# Nanobody variants against a bacterial glutamyl-tRNA amidotransferase

Target, bacterial glutamyl-tRNA amidotransferase: MPLSAQIVEDMKTAMKAKDTVALNVIRGLKSAIKYAAIEKFGAEGELDDTDSIAVVRKEIKKRQDSVASYEGAGRQDLADTEKAEIAVLERYLPAAMSADDLVKLVEAVIAELGATTKKDMGGVMKVLQERAAGRADNRALSTEVAKRLQ

Starting nanobody, numbered sequentially: QVQLVESGGGLVQAGDSLRLSCAASGRTSSLSTMAWFRQAPGKEREFVAAIRLIRGSTYYADSVRGRFTISKDNAKNTVNLRMNSLKSEDTAIYYCAATRLYTGYIYYGADDYDYWGQGTQVTVSS

Predicted structure:
Amino acid sequence: MPLSAQIVEDMKTAMKAKDTVALNVIRGLKSAIKYAAIEKFGAEGELDDTDSIAVVRKEIKKRQDSVASYEGAGRQDLADTEKAEIAVLERYLPAAMSADDLVKLVEAVIAELGATTKKDMGGVMKVLQERAAGRADNRALSTEVAKRLQ
Amino acid sequence: QVQLVESGGGLVQAGDSLRLSCAASGRTSSLSTMAWFRQAPGKEREFVAAIRLIRGSTYYADSVRGRFTISKDNAKNTVNLRMNSLKSEDTAIYYCAATRLYTGYIYYGADDYDYWGQGTQVTVSS
């Protein structure tokens, strides 16, 4: 199911359940995705799932920073509110790539490209980013690649 | 600002079970992920298991999948590792680790973790 369709379905579910926290968070997410699409592509723009997931991660990051700030200020009540909103947003993250699947992907791409040295890093990373489709962080991918290139 | 204390290590025979615990104290509310790493003699520290603290999603190294279970107890602010069907290859110092790094990914590298316990020895004899 495309991310946009999941968002619409979840808004309907949240309305029926009278879950105002979830509904407000999901509406805000939909707006953030639309705004990012307009900014990147103009008024008729649409984000693909990879770009939409990046917006989800940005929205989570803002709230995680707020959790830390509220905890530091002694406002645990506000920190808990932010954590509840993060839990809603995490619904839209893809399943994280397992440690084994990440290694398998890295090894497959290195073998496919015939990569042997650190000069090959850029080419390997370009293919990995496309194939991981937002399920693995570039830092984690580059760390595994570096172990295998001279 | 965060202190992690492991417990539960010891000497056991192959096939036995063992339960490790990690108590977290200090500014723990903004921790995103807690994990277990292990280090055998002469080897680098390697990832074992992780748990995301908000939704409780769990992740395992392939070598321990199906045998080890990571879990959290929010009331006690602890993370546990139940280790079943232990093998001699599981012999290591086990470290609890935690991070505030939150990008929606799971990190399997030790360098992504800011807080570490002192470690607890697990020894599995044949």

All structures and binding outcomes described here were predicted in silico, not measured.

## 1. Ser29Tyr/Ile106Trp

The Ser29Tyr/Ile106Trp variant scored far below the starting nanobody, which remained the baseline. In CDR1, Ser29 had hydrogen-bonded to target Gln76 and made backbone hydrogen bonds with Glu71 and Lys83, while Ile106 in CDR3 had rested against target Ala96. Large rings may have crowded either site, but the variant gave no reliable pose to confirm this.

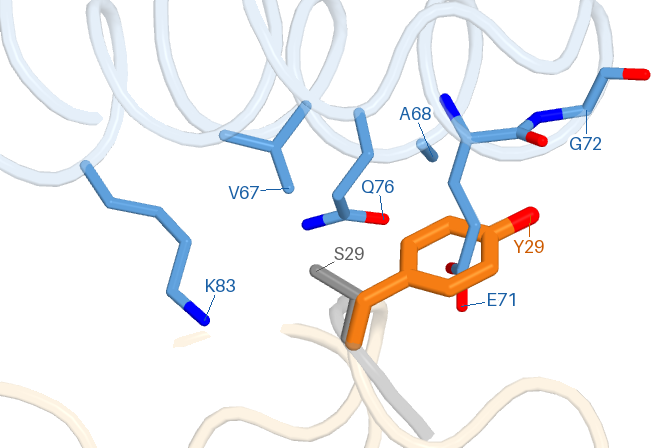
Ser29Tyr overlaid on the baseline pose, with the old side chain in gray, the new one in orange and target residues, including Glu71, Gln76 and Lys83, in blue. Dashes in these pictures mark polar contacts in a single prediction; the text follows the consensus of the predictions, so the two can differ.

## 2. Ser29Asn/Tyr105Asp

Ser29Asn/Tyr105Asp was predicted to destabilize the complex severely. Tyr105 in CDR3 had hydrogen-bonded to target Arg57 and lain against Arg57, Arg135, Ala136 and Asp137. Aspartate offers little of that surface and could repel target Asp137, while asparagine alters the hydrogen-bonding geometry at binder position 29. The new contacts were uncertain.

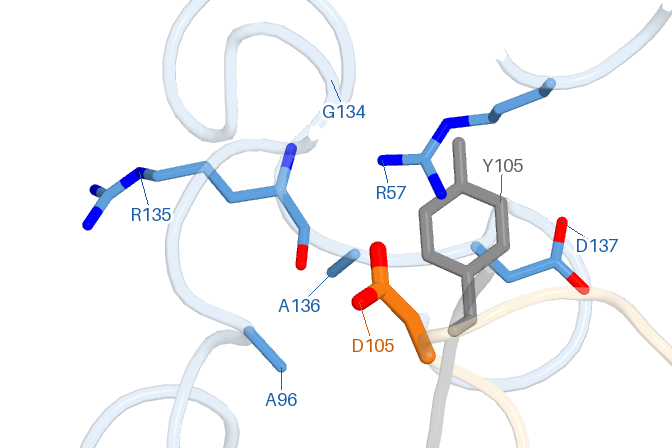
Tyr105Asp overlaid on the baseline pose, with target Arg57, Arg135 and Asp137.

## 3. Thr28Ile/Ser30Arg

Thr28Ile/Ser30Arg was a much poorer predicted binder than the baseline. Thr28 had made a backbone hydrogen bond with target Glu71. Ser30 had sat against target Val67 and Ala68, bonding to Glu71 and making backbone bonds with Gln64 and Glu71. Arginine might complement the glutamate in charge, but was possibly too long for a loop lying so close to the helix.

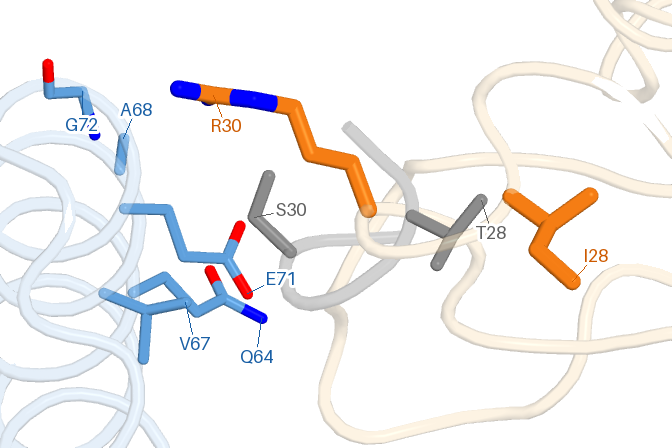
Thr28Ile/Ser30Arg with target Gln64, Val67, Ala68 and Glu71.

## 4. Ser30Leu/Arg52Leu/Tyr59Asn/Tyr105Phe

The Ser30Leu/Arg52Leu/Tyr59Asn/Tyr105Phe variant greatly underperformed the baseline in silico. The swaps removed the hydroxyls of Ser30 and Tyr105, partners of target Glu71 and Arg57 respectively. In CDR2, they removed the Arg52 salt bridge to target Glu90 and the Tyr59 ring that had covered target Ala96. Lost polar pairing was a plausible cause, although no swap could be singled out.

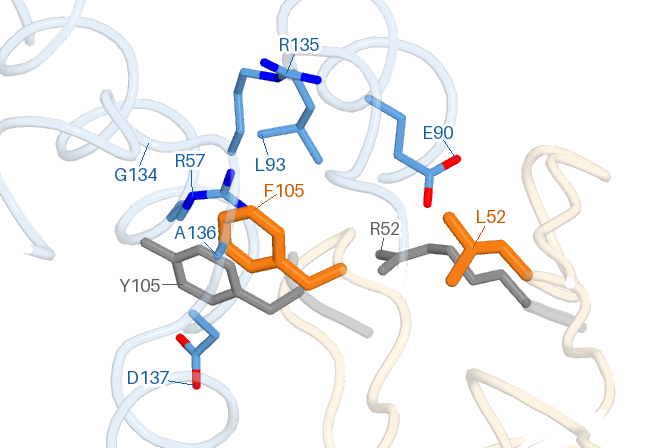
Arg52Leu/Tyr105Phe with target Arg57, Glu90 and Asp137.

## 5. Ser29Gly/Tyr102Phe

Ser29Gly/Tyr102Phe was predicted to be strongly deleterious. Tyr102 in CDR3 had nestled among target Ile60, Gln64, Ile86 and Glu90, hydrogen-bonding to the glutamate. Phenylalanine keeps the ring but has no polar group, and glycine removes the serine hydroxyl while making CDR1 more flexible. Either position may have needed a side chain capable of hydrogen bonding.

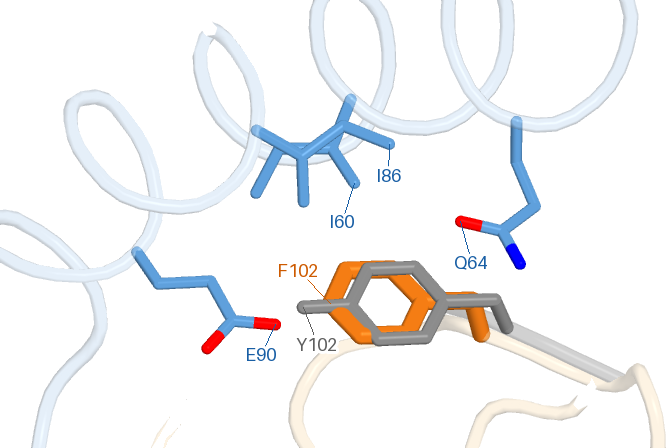
Tyr102Phe with target Ile60, Gln64, Ile86 and Glu90.

## 6. Ser32Asn/Arg52Asp/Tyr105Met/Asp112Glu

With Ser32Asn/Arg52Asp/Tyr105Met/Asp112Glu, the nanobody scored far below the baseline. Arg52Asp reversed the charge facing target Glu90, probably turning attraction into repulsion, and Tyr105Met removed the ring beside target Arg57. The other swaps were chemically milder: Ser32 had only grazed target Gln64, and Asp112Glu kept the charge that had paired with target Arg139.

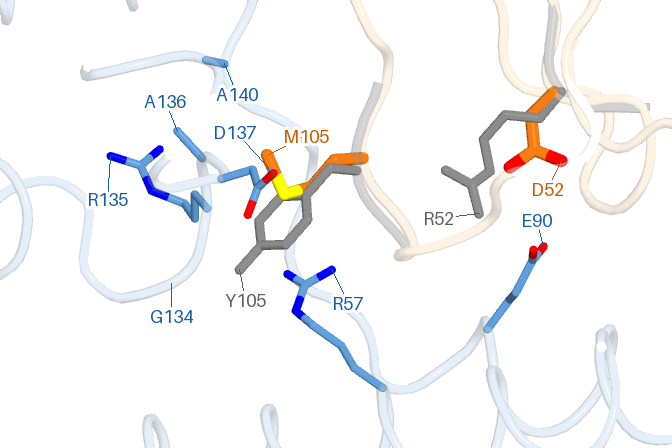
Arg52Asp/Tyr105Met overlaid on the baseline pose, with target Arg57, Glu90 and Asp137.

## 7. Leu101Phe/Tyr105Asn

Leu101Phe/Tyr105Asn gave a far poorer predicted binder. Leu101 in CDR3 had made only marginal contact with target Arg139, whereas Tyr105 had spanned target Arg57 and the Arg135–Asp137 segment. Asparagine can form hydrogen bonds but was perhaps too small to cover that patch. Without a dependable pose, a penalty from the bulkier Phe101 could not be excluded.

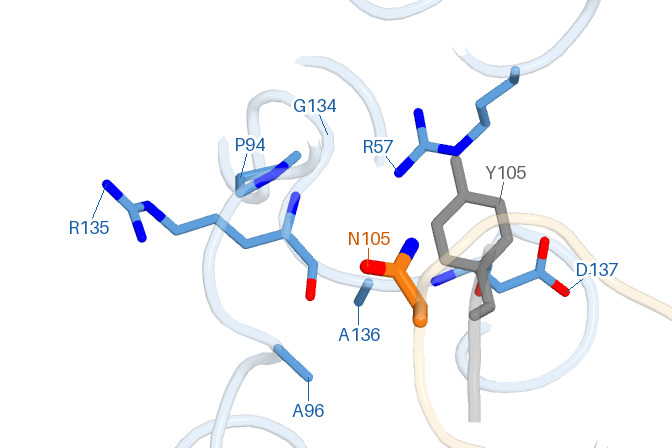
Tyr105Asn with target Arg57, Arg135, Ala136 and Asp137.

## 8. Tyr105Ile/Tyr107Phe/Tyr108Arg/Asp112Tyr

A large destabilization of the complex was predicted for Tyr105Ile/Tyr107Phe/Tyr108Arg/Asp112Tyr. In the baseline, Tyr105 and Tyr107 had hydrogen-bonded to target Arg57 and Asp137 respectively. Tyr108 had bonded to the backbone of target Met97 and leaned on Ser98 and Ala99. The variant lacked all these hydroxyls, as well as the Asp112 charge that had paired with target Arg139, so much of the polar network of CDR3 was probably lost.

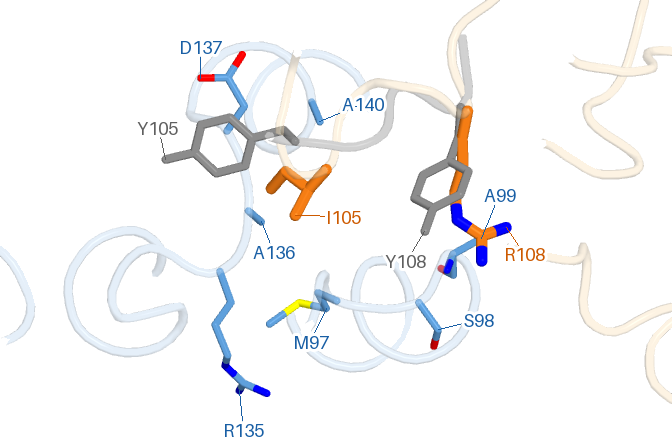
Tyr105Ile/Tyr108Arg overlaid on the baseline pose, with target Met97–Ala99 and Arg135–Asp137.

## 9. Ile54Val/Asp112Glu

Ile54Val/Asp112Glu underperformed the baseline in silico, though less severely than the preceding variants. Ile54 in CDR2 had fitted against target Lys83, Ile86 and Ala87, and valine, one carbon smaller, may have filled that site less well. Glutamate, one carbon longer than Asp112, may have misaligned the salt bridge to target Arg139. Even these conservative swaps left the binding mode uncertain.

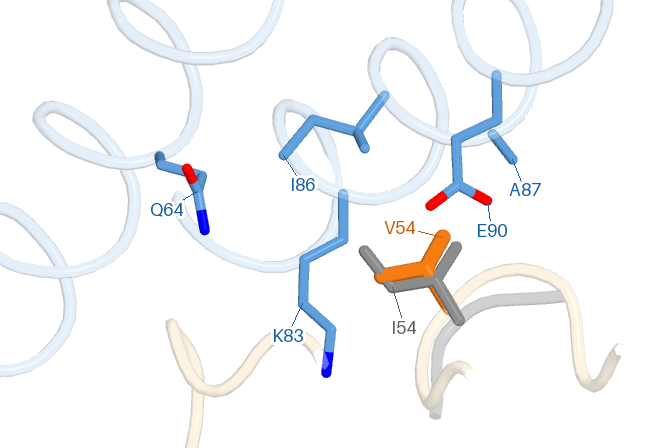
Ile54Val with target Lys83, Ile86 and Ala87.

## 10. Ser30Arg/Tyr105His

The Ser30Arg/Tyr105His pair was predicted to be highly deleterious. Arginine again replaced the small serine beside target Val67, Ala68 and Glu71, where crowding was plausible. Histidine kept an aromatic ring at binder position 105, but with less surface and a shorter reach toward target Arg57. Their separate effects were unresolved.

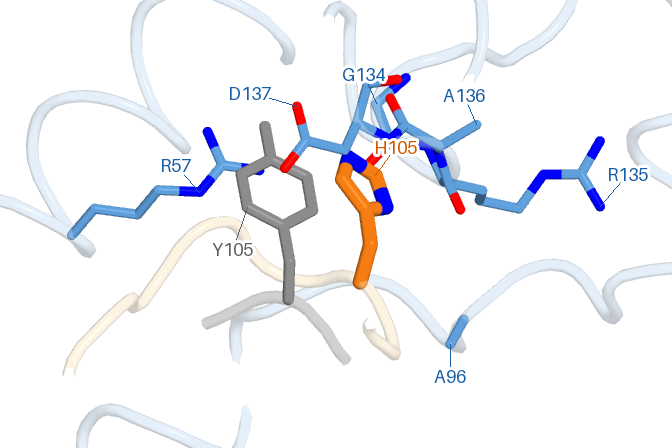
Tyr105His with target Arg57, Arg135, Ala136 and Asp137.

## 11. Ser32Asn/Arg52Asp/Leu101Arg/Tyr105Met

Ser32Asn/Arg52Asp/Leu101Arg/Tyr105Met scored far below the baseline. It shared three swaps with variant 6 but kept Asp112, so retaining that partner for target Arg139 was not enough. Ser32 and Leu101 had been peripheral, leaving the acid near target Glu90 and the missing ring beside target Arg57 as the likelier causes.

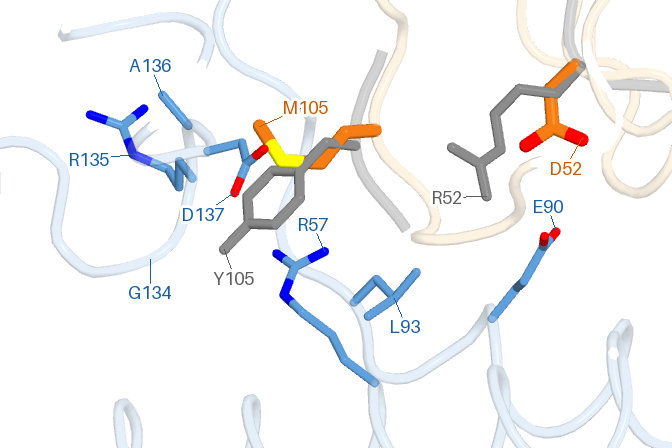
Arg52Asp/Tyr105Met overlaid on the baseline pose, with target Arg57, Glu90 and Leu93.

## 12. Ser32Asn/Arg52Asp/Thr103Ser/Tyr105Met

Ser32Asn/Arg52Asp/Thr103Ser/Tyr105Met was also a much poorer predicted binder. Thr103 had engaged target Arg57 by a backbone hydrogen bond, which serine could in principle preserve. The similar results of variants 6, 11 and 12 pointed to their shared Ser32Asn/Arg52Asp/Tyr105Met swaps, without distinguishing among them.

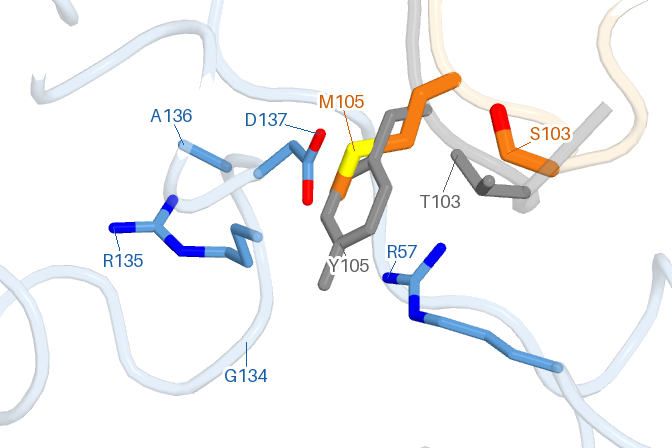
Thr103Ser/Tyr105Met overlaid on the baseline pose, with target Arg57 and Gly134–Asp137.

## 13. Ser30Met/Tyr102Met/Tyr105Asp/Ile106Met

Ser30Met/Tyr102Met/Tyr105Asp/Ile106Met was predicted to destabilize the complex greatly, leaving the starting nanobody as the baseline. Flexible, nonpolar methionines replaced the binder residues that had hydrogen-bonded to target Glu71 and Glu90, as well as the isoleucine beside target Ala96. Tyr105Asp again put an acid where a ring had met target Asp137. Both hydrogen bonding and packing probably suffered, though the variant could not be placed reliably.

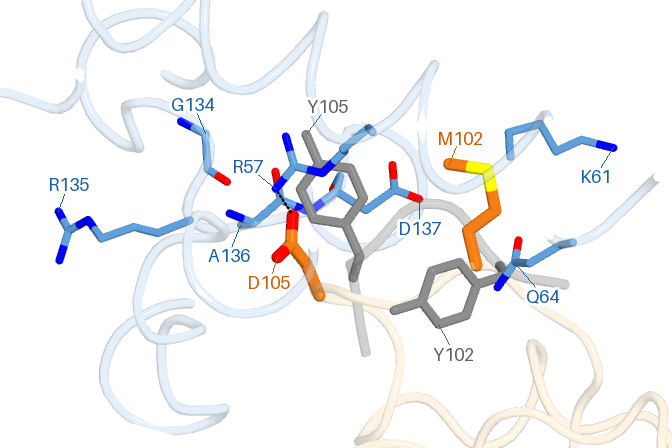
Tyr102Met/Tyr105Asp with target Arg57, Lys61, Gln64 and Asp137.

## 14. Leu101Arg/Tyr105Trp

Leu101Arg/Tyr105Trp greatly outperformed the starting nanobody in silico and became the baseline. Trp105 lost the tyrosine's hydrogen bond to target Arg57, but still lay against Arg57 and Arg135–Asp137 and now reached Gly134. This suggested that a broad aromatic face suited the patch. Arg101 made no persistent contact with the target.

Elsewhere, binder Ser29 gained a hydrogen bond to target Lys83, and binder Arg100 gained a backbone bond with target Gln64. Thr103 exchanged its backbone bond with target Arg57 for packing against Lys61. The gain may therefore have involved a resettling of the loops, to which either swap could have contributed.

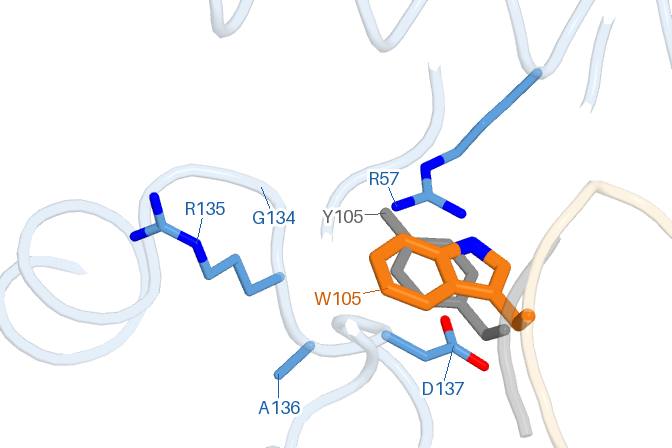
Tyr105Trp with target Arg57 and Gly134–Asp137.

## 15. Ser29Thr/Tyr102Asn/Trp105Tyr/Ile106Val

Ser29Thr/Tyr102Asn/Trp105Tyr/Ile106Val was predicted to be beneficial and became the baseline, with Arg101 retained. Thr29 kept the hydrogen bond to target Gln76 and the backbone bonds with Glu71 and Lys83. It lost the newly gained bond to Lys83 but added packing against Gln76, consistent with its extra methyl group.

Asn102 gave up target Ile86 and Glu90, stayed against Ile60 and Gln64, and hydrogen-bonded to Gln64, so a ring was not essential there. The restored Tyr105 regained its bond to target Arg57 but no longer covered Gly134 or Arg135. Val106, like Ile106 in variant 14, only brushed target Ala96. The improvement could not be assigned to any one swap.

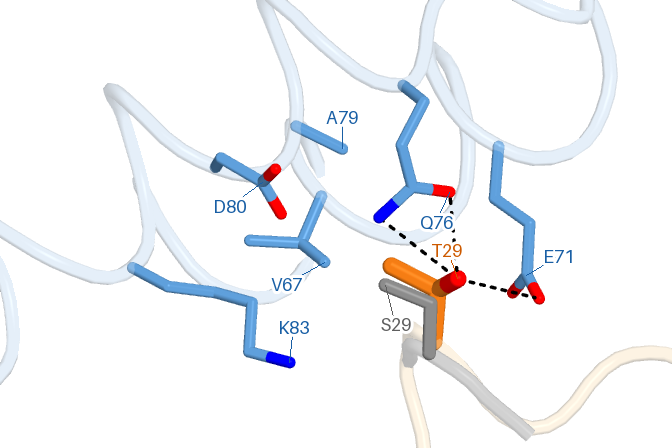
Ser29Thr with target Glu71, Gln76 and Lys83.

## Final design and target preferences

Variant 15 was the best predicted binder and scored far above the start, from which it differed by Ser29Thr/Leu101Arg/Tyr102Asn/Ile106Val.

Final nanobody: QVQLVESGGGLVQAGDSLRLSCAASGRTTSLSTMAWFRQAPGKEREFVAAIRLIRGSTYYADSVRGRFTISKDNAKNTVNLRMNSLKSEDTAIYYCAATRRNTGYVYYGADDYDYWGQGTQVTVSS

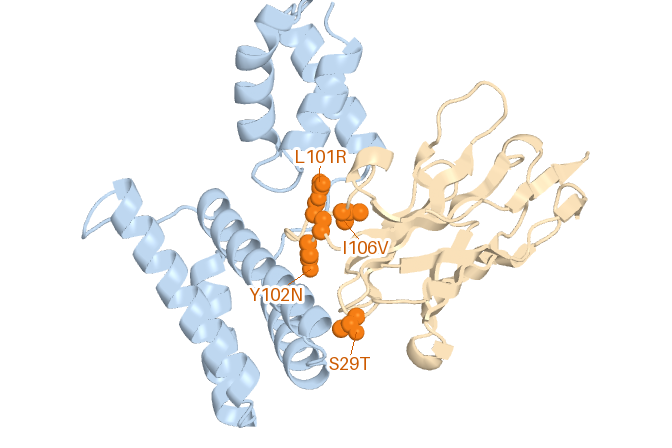
The whole final complex, with the target in pale blue, the binder in pale orange and the side chains that differ from the start as orange spheres.

The predictions favored a CDR1 lying close to target Glu71, with small hydroxyl-bearing residues at binder positions 29 and 30. In CDR2, they favored keeping Arg52 opposite target Glu90 and Ile54 against target Lys83, Ile86 and Ala87.

In CDR3, they favored a hydrogen-bonding side chain at 102 (asparagine or tyrosine) and a large aromatic at 105 (tyrosine or tryptophan) between target Arg57 and Asp137. Binder Arg100 and Asp112 kept their salt bridges to target Glu71 and Arg139, and Tyr108 stayed against target Met97–Ala99. Binder Arg101 was present in both improved variants, but its contacts explained no benefit, and it ended near the like charge of target Arg139.

The predictions disfavored variants with bulky residues at 29 or 30, no positive charge at 52, a nonpolar residue at 102, or anything smaller than tyrosine at 105. Because every variant combined swaps, each of these preferences remained an inference.